# A minibinder against a helix-turn-helix DNA binding domain protein

A tryptophan stands out on the target helix at the heart of this site, one turn from a tyrosine and flanked by lysines and arginines. The target is a helix-turn-helix DNA binding domain protein, and the binder is a 90-residue minibinder that meets it with helices 1 and 3.

Target sequence: MASKNVVAQNANALITLYIQCFTEKYSRKPNINRYRVKWGFQDMVEDLGYQRCREVVEYYFKTGRQGHQIEFLLMNYEKISEVYEEKQEDERKRAELRKQTEERVKELESKSDG

Starting binder sequence: SNPADRPLEAEIMGRLDALNNRMDVVQDEPDITEKERMFAAAFAEAQVLRRMFEDGGLKNADVRKDVRIFHDFMMEFRVPMRAERRAHDQ

Backbone model:
Amino acid sequence: MASKNVVAQNANALITLYIQCFTEKYSRKPNINRYRVKWGFQDMVEDLGYQRCREVVEYYFKTGRQGHQIEFLLMNYEKISEVYEEKQEDERKRAELRKQTEERVKELESKSDG
Amino acid sequence: SNPADRPLEAEIMGRLDALNNRMDVVQDEPDITEKERMFAAAFAEAQVLRRMFEDGGLKNADVRKDVRIFHDFMMEFRVPMRAERRAHDQ
């Protein structure tokens, strides 16, 4: 069982990550209340695990969401995580197909020499 | 910022951090009557910190912002706590 100190530390790290991502995208710091949002990030960590939370925050900034508001992330992280997982599975399937195609091309090239 | 203000600014920020940790305990309190008592004590401390900033004539924008947004958080916290009280009293 994770201690409350670890969950709180992870929530603070996610707040820092969000601010970093926002600042990189918009060239300004977000106007957020860090005391209000901490418990939302604690819920995220408890639901998804810390590493998945980092991935979801980074993915969030790759979506087309206008303004990338903190409130939208905290209200919708489960759905955002589901979409992220779907995209990861699609990439794995595309990579497998590319690998199969490359193998077939190599086979055809070696037969045509013969 | 003014170097003479730094010890008071550090005290305010340290006490805000401690108060933020106390709010984790308030949040998790299952007894609404005790939660309300704990909140009232925390709110009184927040008001002390706000007064220390104002009476100290402090000009640090970061400290002013944190004092203000913590107060805003406390006011927002009341909403779900009052709903919890109403549900309990039914």
């Amino acid at each position: 069982m994770a201690s409350k100190n670890v969950v709180a530390q992870n929530a603070n790290a996610l707040i820092t990550l969000y601010i970093q991502c926002f600042t990189e995208k918009y060239s300004r710091k977000p106007n957020i209340n860090r005391y209000r949002v901490k418990w939302g990030f604690q819920d995220m960590v408890e639901d998804l695990g810390y590493q998945r939370c980092r991935e979801v925050v980074e993915y969030y900034f790759k979506t087309g969401r206008q303004g990338h508001q903190i409130e939208f992330l905290l209200m919708n992280y489960e759905k955002i995580s589901e979409v992220y997982e779907e995209k990861q599975e699609d990439e794995r399937k595309r990579a497998e197909l590319r690998k199969q195609t490359e193998e077939r091309v190599k086979e055809l090239e070696s037969k045509s020499d013969g | 910022s003014n170097p003479a203000d730094r010890p008071l600014e550090a005290e305010i920020m340290g006490r805000l951090d401690a108060l933020n940790n106390r709010m984790d305990v308030v949040q998790d309190e299952p007894d609404i009557t005790e939660k309300e008592r704990m909140f009232a004590a925390a709110f009184a401390e927040a008001q002390v910190l706000r007064r220390m900033f104002e009476d100290g004539g402090l000009k640090n924008a970061d400290v002013r912002k944190d004092v203000r947004i913590f107060h805003d958080f406390m006011m927002e916290f009341r909403v779900p706590m009052r709903a919890e009280r109403r549900a309990h009293d039914q």

At the start, the binder's M23, Q27, F73 and F77 surround target W39, while its N20, I69, F70 and F73 lie against target Y35. Around them, binder D24, D28, D66 and E76 pair with target K38, K4, R34 and R36, respectively. All structures and effects on binding here come from prediction, not from experiment.

## 1. D28->E

Binder D28, on helix 1, forms a salt bridge with target K4. Lengthening it to glutamate leaves predicted binding about the same. E28 reaches the same lysine, probably because that flexible partner can adjust to either length of acid. The starting design remains the running best.

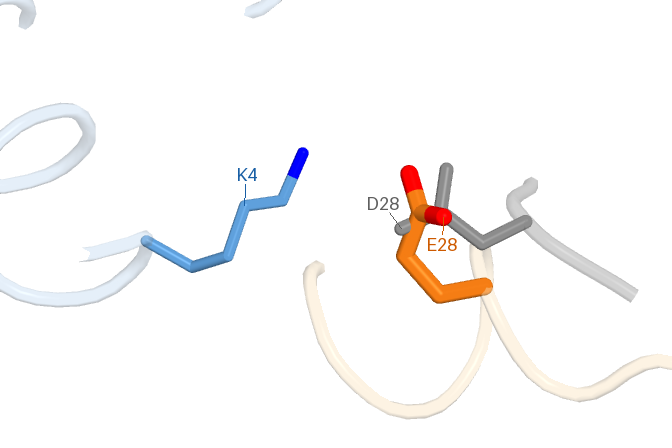
D28->E beside target K4, with the old side chain in gray, the new one in orange and target residues in blue. Only one of the repeated predictions is pictured each time, with dashes for its possible hydrogen bonds; a bond that most other predictions lack is treated as absent in the text.

## 2. Q27->R

This design puts arginine in place of Q27, which rests on target W39 from helix 1. It is predicted to bind more tightly and becomes the running best. R27 keeps the tryptophan contact and adds a salt bridge to target D43. The likely advantage is a side chain long enough to lie along the indole while bringing a positive charge to the acid.

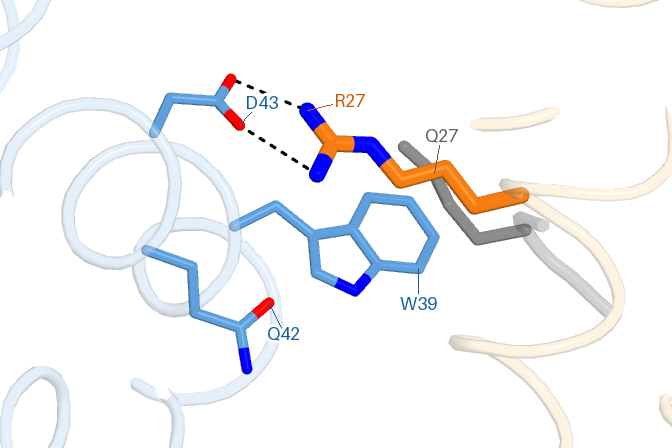
Q27->R with target W39, Q42 and D43.

## 3. M13->W and D66->I

M13 on helix 1, which only grazes target R34 and Y35, becomes tryptophan. D66 on helix 3, which pairs with R34 and leans on Y35, becomes isoleucine. Predicted binding is far weaker, and the binder cannot be placed reliably. Lost charge pairing or added bulk could be responsible, but this design does not separate them.

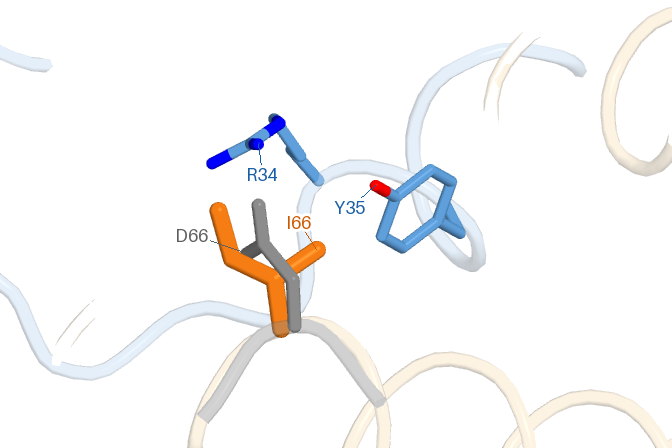
D66->I laid onto the earlier design's pose, with target R34 and Y35.

## 4. F73->Y

F73 on helix 3 sits amid target Y35, R36 and W39, and tyrosine adds only a hydroxyl to its ring. The substitution is expected to reduce affinity sharply. No dependable pose emerges, but I suspect this enclosed spot offers the hydroxyl neither room nor a hydrogen-bonding partner.

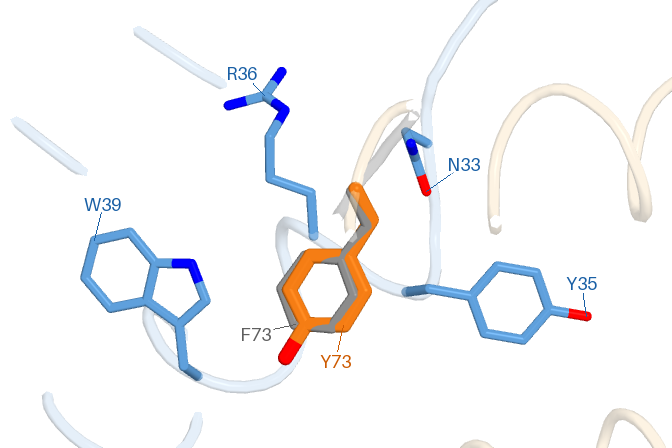
F73->Y among target N33, Y35, R36 and W39.

## 5. D72->M

Methionine replaces D72, a helix 3 residue in glancing contact with target N33. The design is predicted to bind more weakly than the running best. M72 brushes N33 just as lightly, so the contacts do not explain the loss.

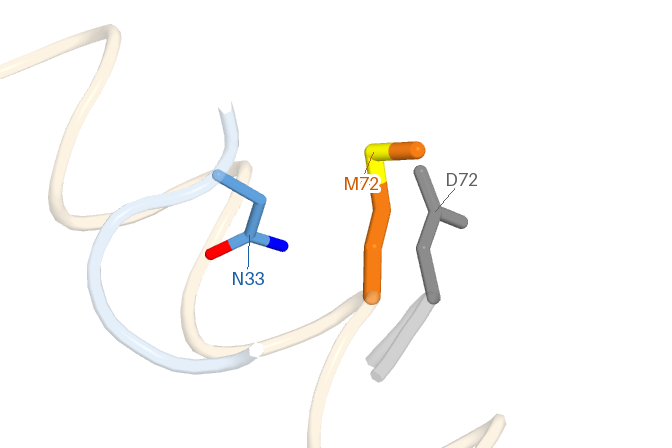
D72->M next to target N33.

## 6. D66->A

Here binder D66 changes alone, trading the carboxylate that meets target R34, beside Y35, for a short methyl side chain. Predicted affinity falls steeply, and the arrangement of the complex becomes uncertain. With the interface as it stands, the binder seems to need the aspartate, or to tolerate a nonpolar side chain here poorly.

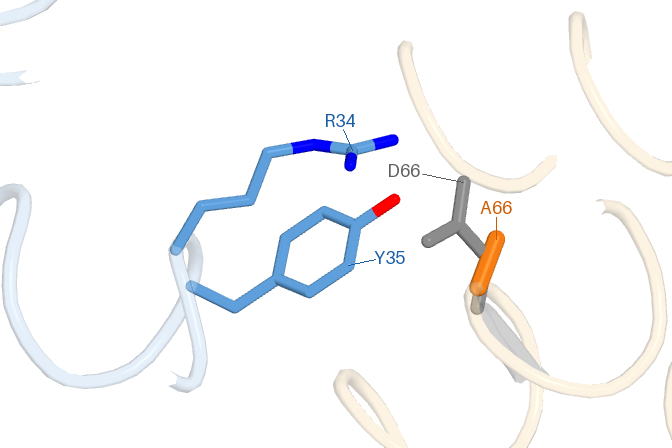
D66->A superimposed on the earlier design's pose, near target R34 and Y35.

## 7. F70->W

F70 on helix 3 presses against target Y35, and tryptophan enlarges its ring system. This design is predicted to bind much more weakly, with no trustworthy placement on the target. The space beside the tyrosine may be too tight for an indole.

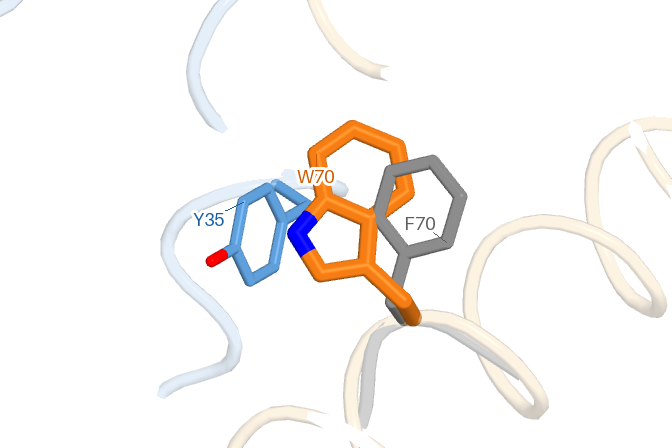
F70->W against target Y35.

## 8. I69->T

I69 on helix 3 touches target N33 and Y35 and makes a backbone hydrogen bond to N33. With threonine there, expected affinity is essentially unchanged, and the running best keeps isoleucine. T69 retains the hydrogen bond and packing at N33 but lets go of Y35, suggesting that the hydrophobic contact from this position contributes little.

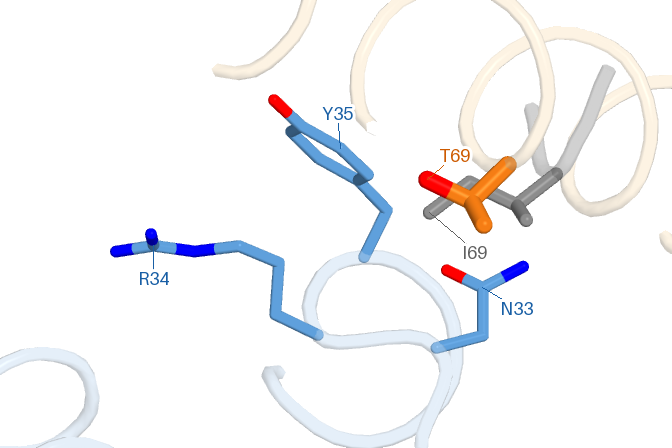
I69->T with target N33, R34 and Y35.

## 9. F70->L

Leucine now takes the place of binder F70, exchanging the ring against target Y35 for a smaller aliphatic group. Predicted binding is weaker. L70 still touches Y35, and hydrogen bonds appear from binder N20 to target K38 and from binder D66 to Y35, but they evidently do not compensate. Taken with the tryptophan result, this points to a preference for a flat ring of phenylalanine's size.

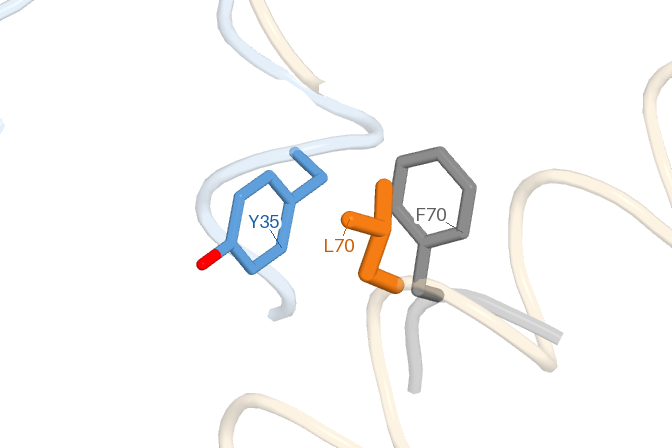
F70->L beside target Y35.

## 10. R27->V

Binder R27 lies across target W39 and pairs with D43; valine is short, branched and uncharged. A large reduction in affinity is expected, and the binder finds no convincing position. Valine cannot make the salt bridge and probably covers less of the indole, and its lower helix propensity may add to the cost.

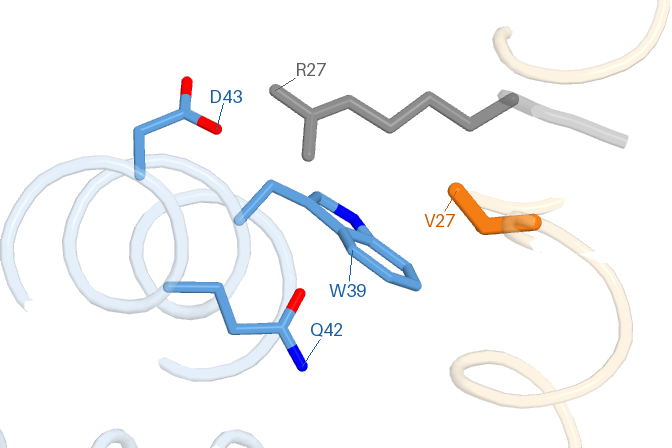
R27->V near target W39, Q42 and D43.

## 11. N20->Y

On helix 1, the compact N20 sits against target Y35, and this design makes it a tyrosine. Predicted binding weakens greatly. The pose is too uncertain to read contacts from, though a large ring could plausibly crowd target Y35 and nearby K38.

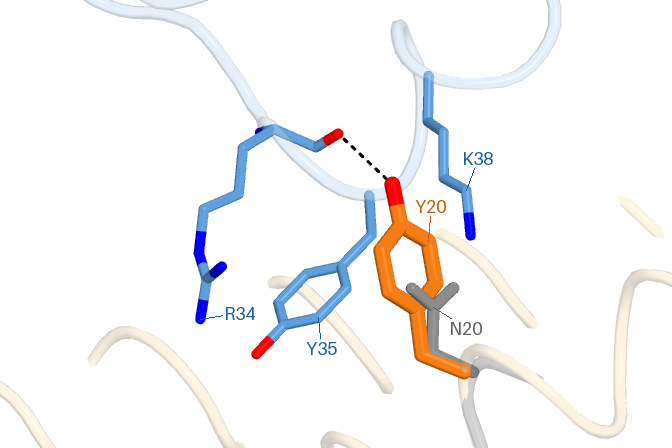
N20->Y with target R34, Y35 and K38.

## 12. R27->L

Leucine, hydrophobic and comfortable in a helix, replaces the binder arginine that contacts target W39 and D43. The design is predicted to bind far more weakly and yields no well-defined complex. Helix propensity alone is therefore unlikely to explain the valine result. Since glutamine also supports an interface, this position appears to need reach and a polar tip.

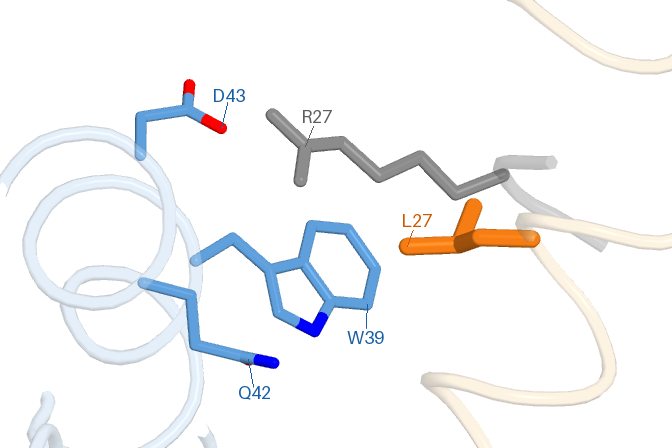
R27->L alongside target W39, Q42 and D43.

## 13. R27->Y and E76->K

Binder R27, the partner of target W39 and D43, becomes tyrosine. On helix 3, E76, which lies against target R36 in a salt bridge, becomes lysine. Together they are expected to reduce affinity severely, and no reliable pose remains. Tyrosine gives up the charge pairing with D43, and lysine could repel R36, so either or both may be at fault.

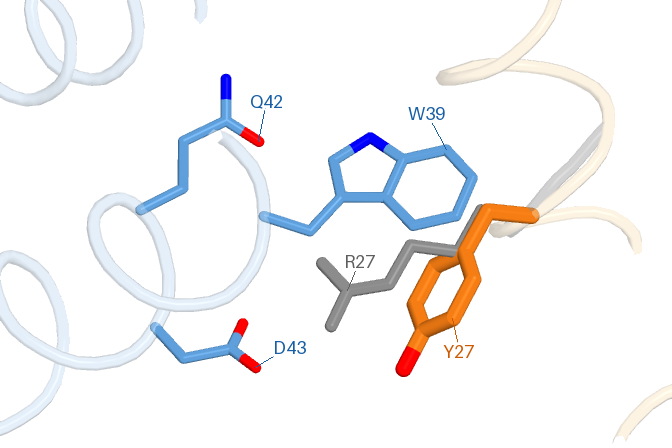
R27->Y overlaid on the earlier design's pose, with target W39, Q42 and D43.

## 14. D66->L and F73->N

Both substitutions fall on helix 3: leucine for D66, next to target R34 and Y35, and asparagine for F73, among target Y35, R36 and W39. Predicted binding is much weaker, with the binder's position unresolved. Removing a salt bridge and the central ring at once is the likely cause, although their shares cannot be told apart.

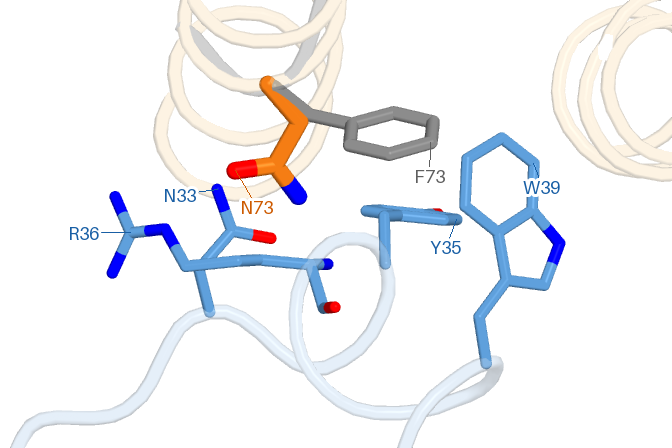
F73->N laid onto the earlier design's pose, among target N33, Y35, R36 and W39.

## 15. N20->S and V25->D

On helix 1, serine replaces N20, which touches target Y35, and aspartate replaces V25, which has no consistent contact with the target. The pair is expected to enhance affinity, and both join R27 in the running best.

S20 stays against Y35 and hydrogen bonds to target K38, while D25 forms a salt bridge with target K4. Elsewhere, binder D17 now pairs with target R34, and binder D66 hydrogen bonds to Y35. The smaller serine may let the helix settle while the new acid attracts the lysine, but neither substitution is tested alone.

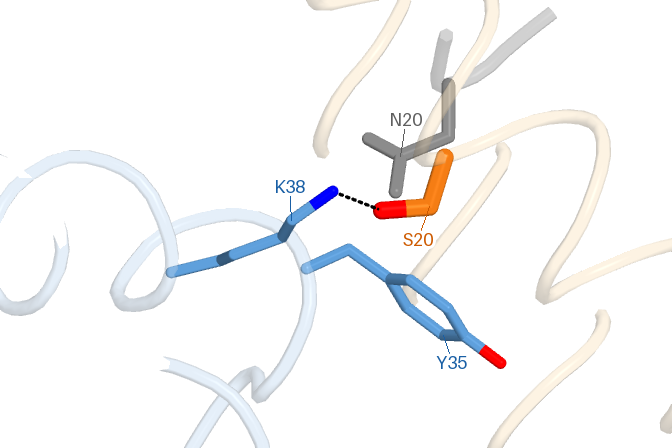
N20->S with target Y35 and K38.

## 16. I69->D

Aspartate is substituted for binder I69, which contacts target N33 and Y35 and has a backbone hydrogen bond to N33. Predicted binding is stronger, making this the running best. D69 preserves those contacts, and binder K65 gains a hydrogen bond to the backbone of target I32. As threonine suggested, the position seems not to need a hydrophobic side chain, and an acid may better suit the basic surface nearby.

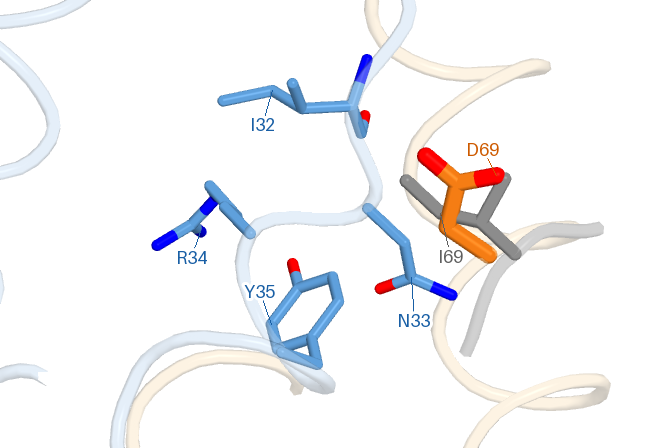
D69 replacing I69 (I69->D) beside target I32, N33, R34 and Y35.

## 17. D66->G

Binder D66 still pairs with target R34 and rests on Y35, and glycine removes its side chain altogether. The design is predicted to bind about as tightly as the running best, which keeps D66. G66 only skims Y35, and the salt bridge from binder D17 to R34 also disappears.

The contrast with alanine is striking, but the binder has since acquired S20, D25 and D69. Their contacts may make it less dependent on R34, though a difference between glycine and alanine themselves cannot be excluded.

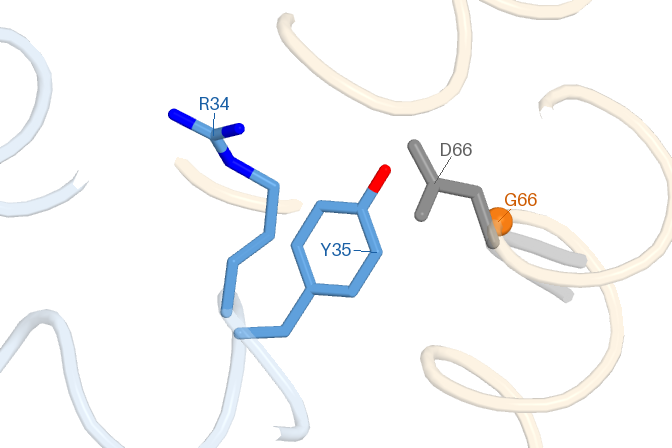
D66->G near target R34 and Y35.

## 18. D17->Y

D17 on helix 1, in a salt bridge with target R34, becomes tyrosine. Predicted affinity holds roughly level, and the substitution is not carried forward. Y17 makes only faint contact with target Q9 and N12, and binder D66 loses its own bridge to R34. Pairing with that arginine again looks dispensable in this version of the interface.

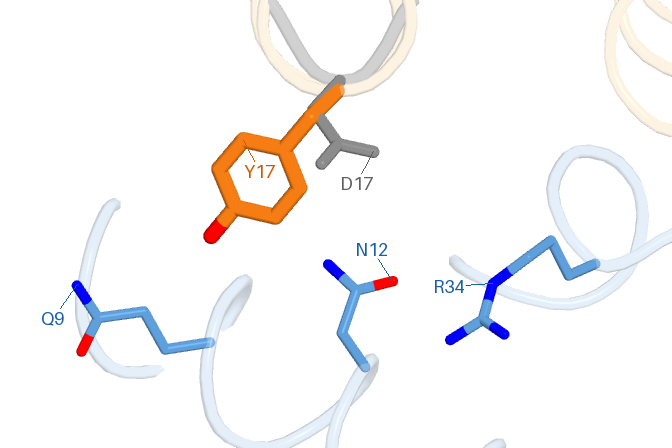
D17->Y with target Q9, N12 and R34.

## The best design and what the target wants

Design 16 is the best overall, carrying N20->S, V25->D, Q27->R and I69->D. It is predicted to bind far more tightly than the starting design, and its interface is modelled with confidence.

Final binder sequence: SNPADRPLEAEIMGRLDALSNRMDDVRDEPDITEKERMFAAAFAEAQVLRRMFEDGGLKNADVRKDVRDFHDFMMEFRVPMRAERRAHDQ

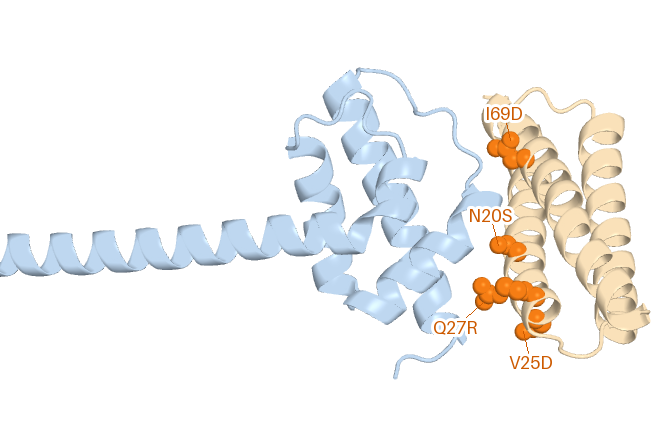
The whole final complex, with the target in pale blue, the binder in pale orange and the side chains that differ from the start as orange spheres.

The predictions favor a close fit around target Y35 and W39. Phenylalanine is preferred at binder positions 70 and 73 over every alternative tried, with L16 and F77, neither varied, completing the packing. Position 27 favors a long, polar-tipped side chain over W39, with arginine the best tested. Its salt bridge to target D43 is not evident in the final model, so charge pairing may be only part of its value.

Around that core, the predictions favor acids and small polar residues facing the basic target: serine at binder position 20 together with aspartate at 25, aspartate at 69, and either acid at 28. Binder D24 and E76 keep their pairings with target K38 and R36, though neither is tested alone. The bridges from binder D17 and D66 to target R34 appear optional in the best design, but D66 is safer kept, given the predicted cost of alanine earlier.

The changes to avoid, on these predictions, are a bulky ring at binder position 20, valine or leucine at 27, a larger or nonaromatic residue at 70, methionine at 72, and even one extra hydroxyl at 73.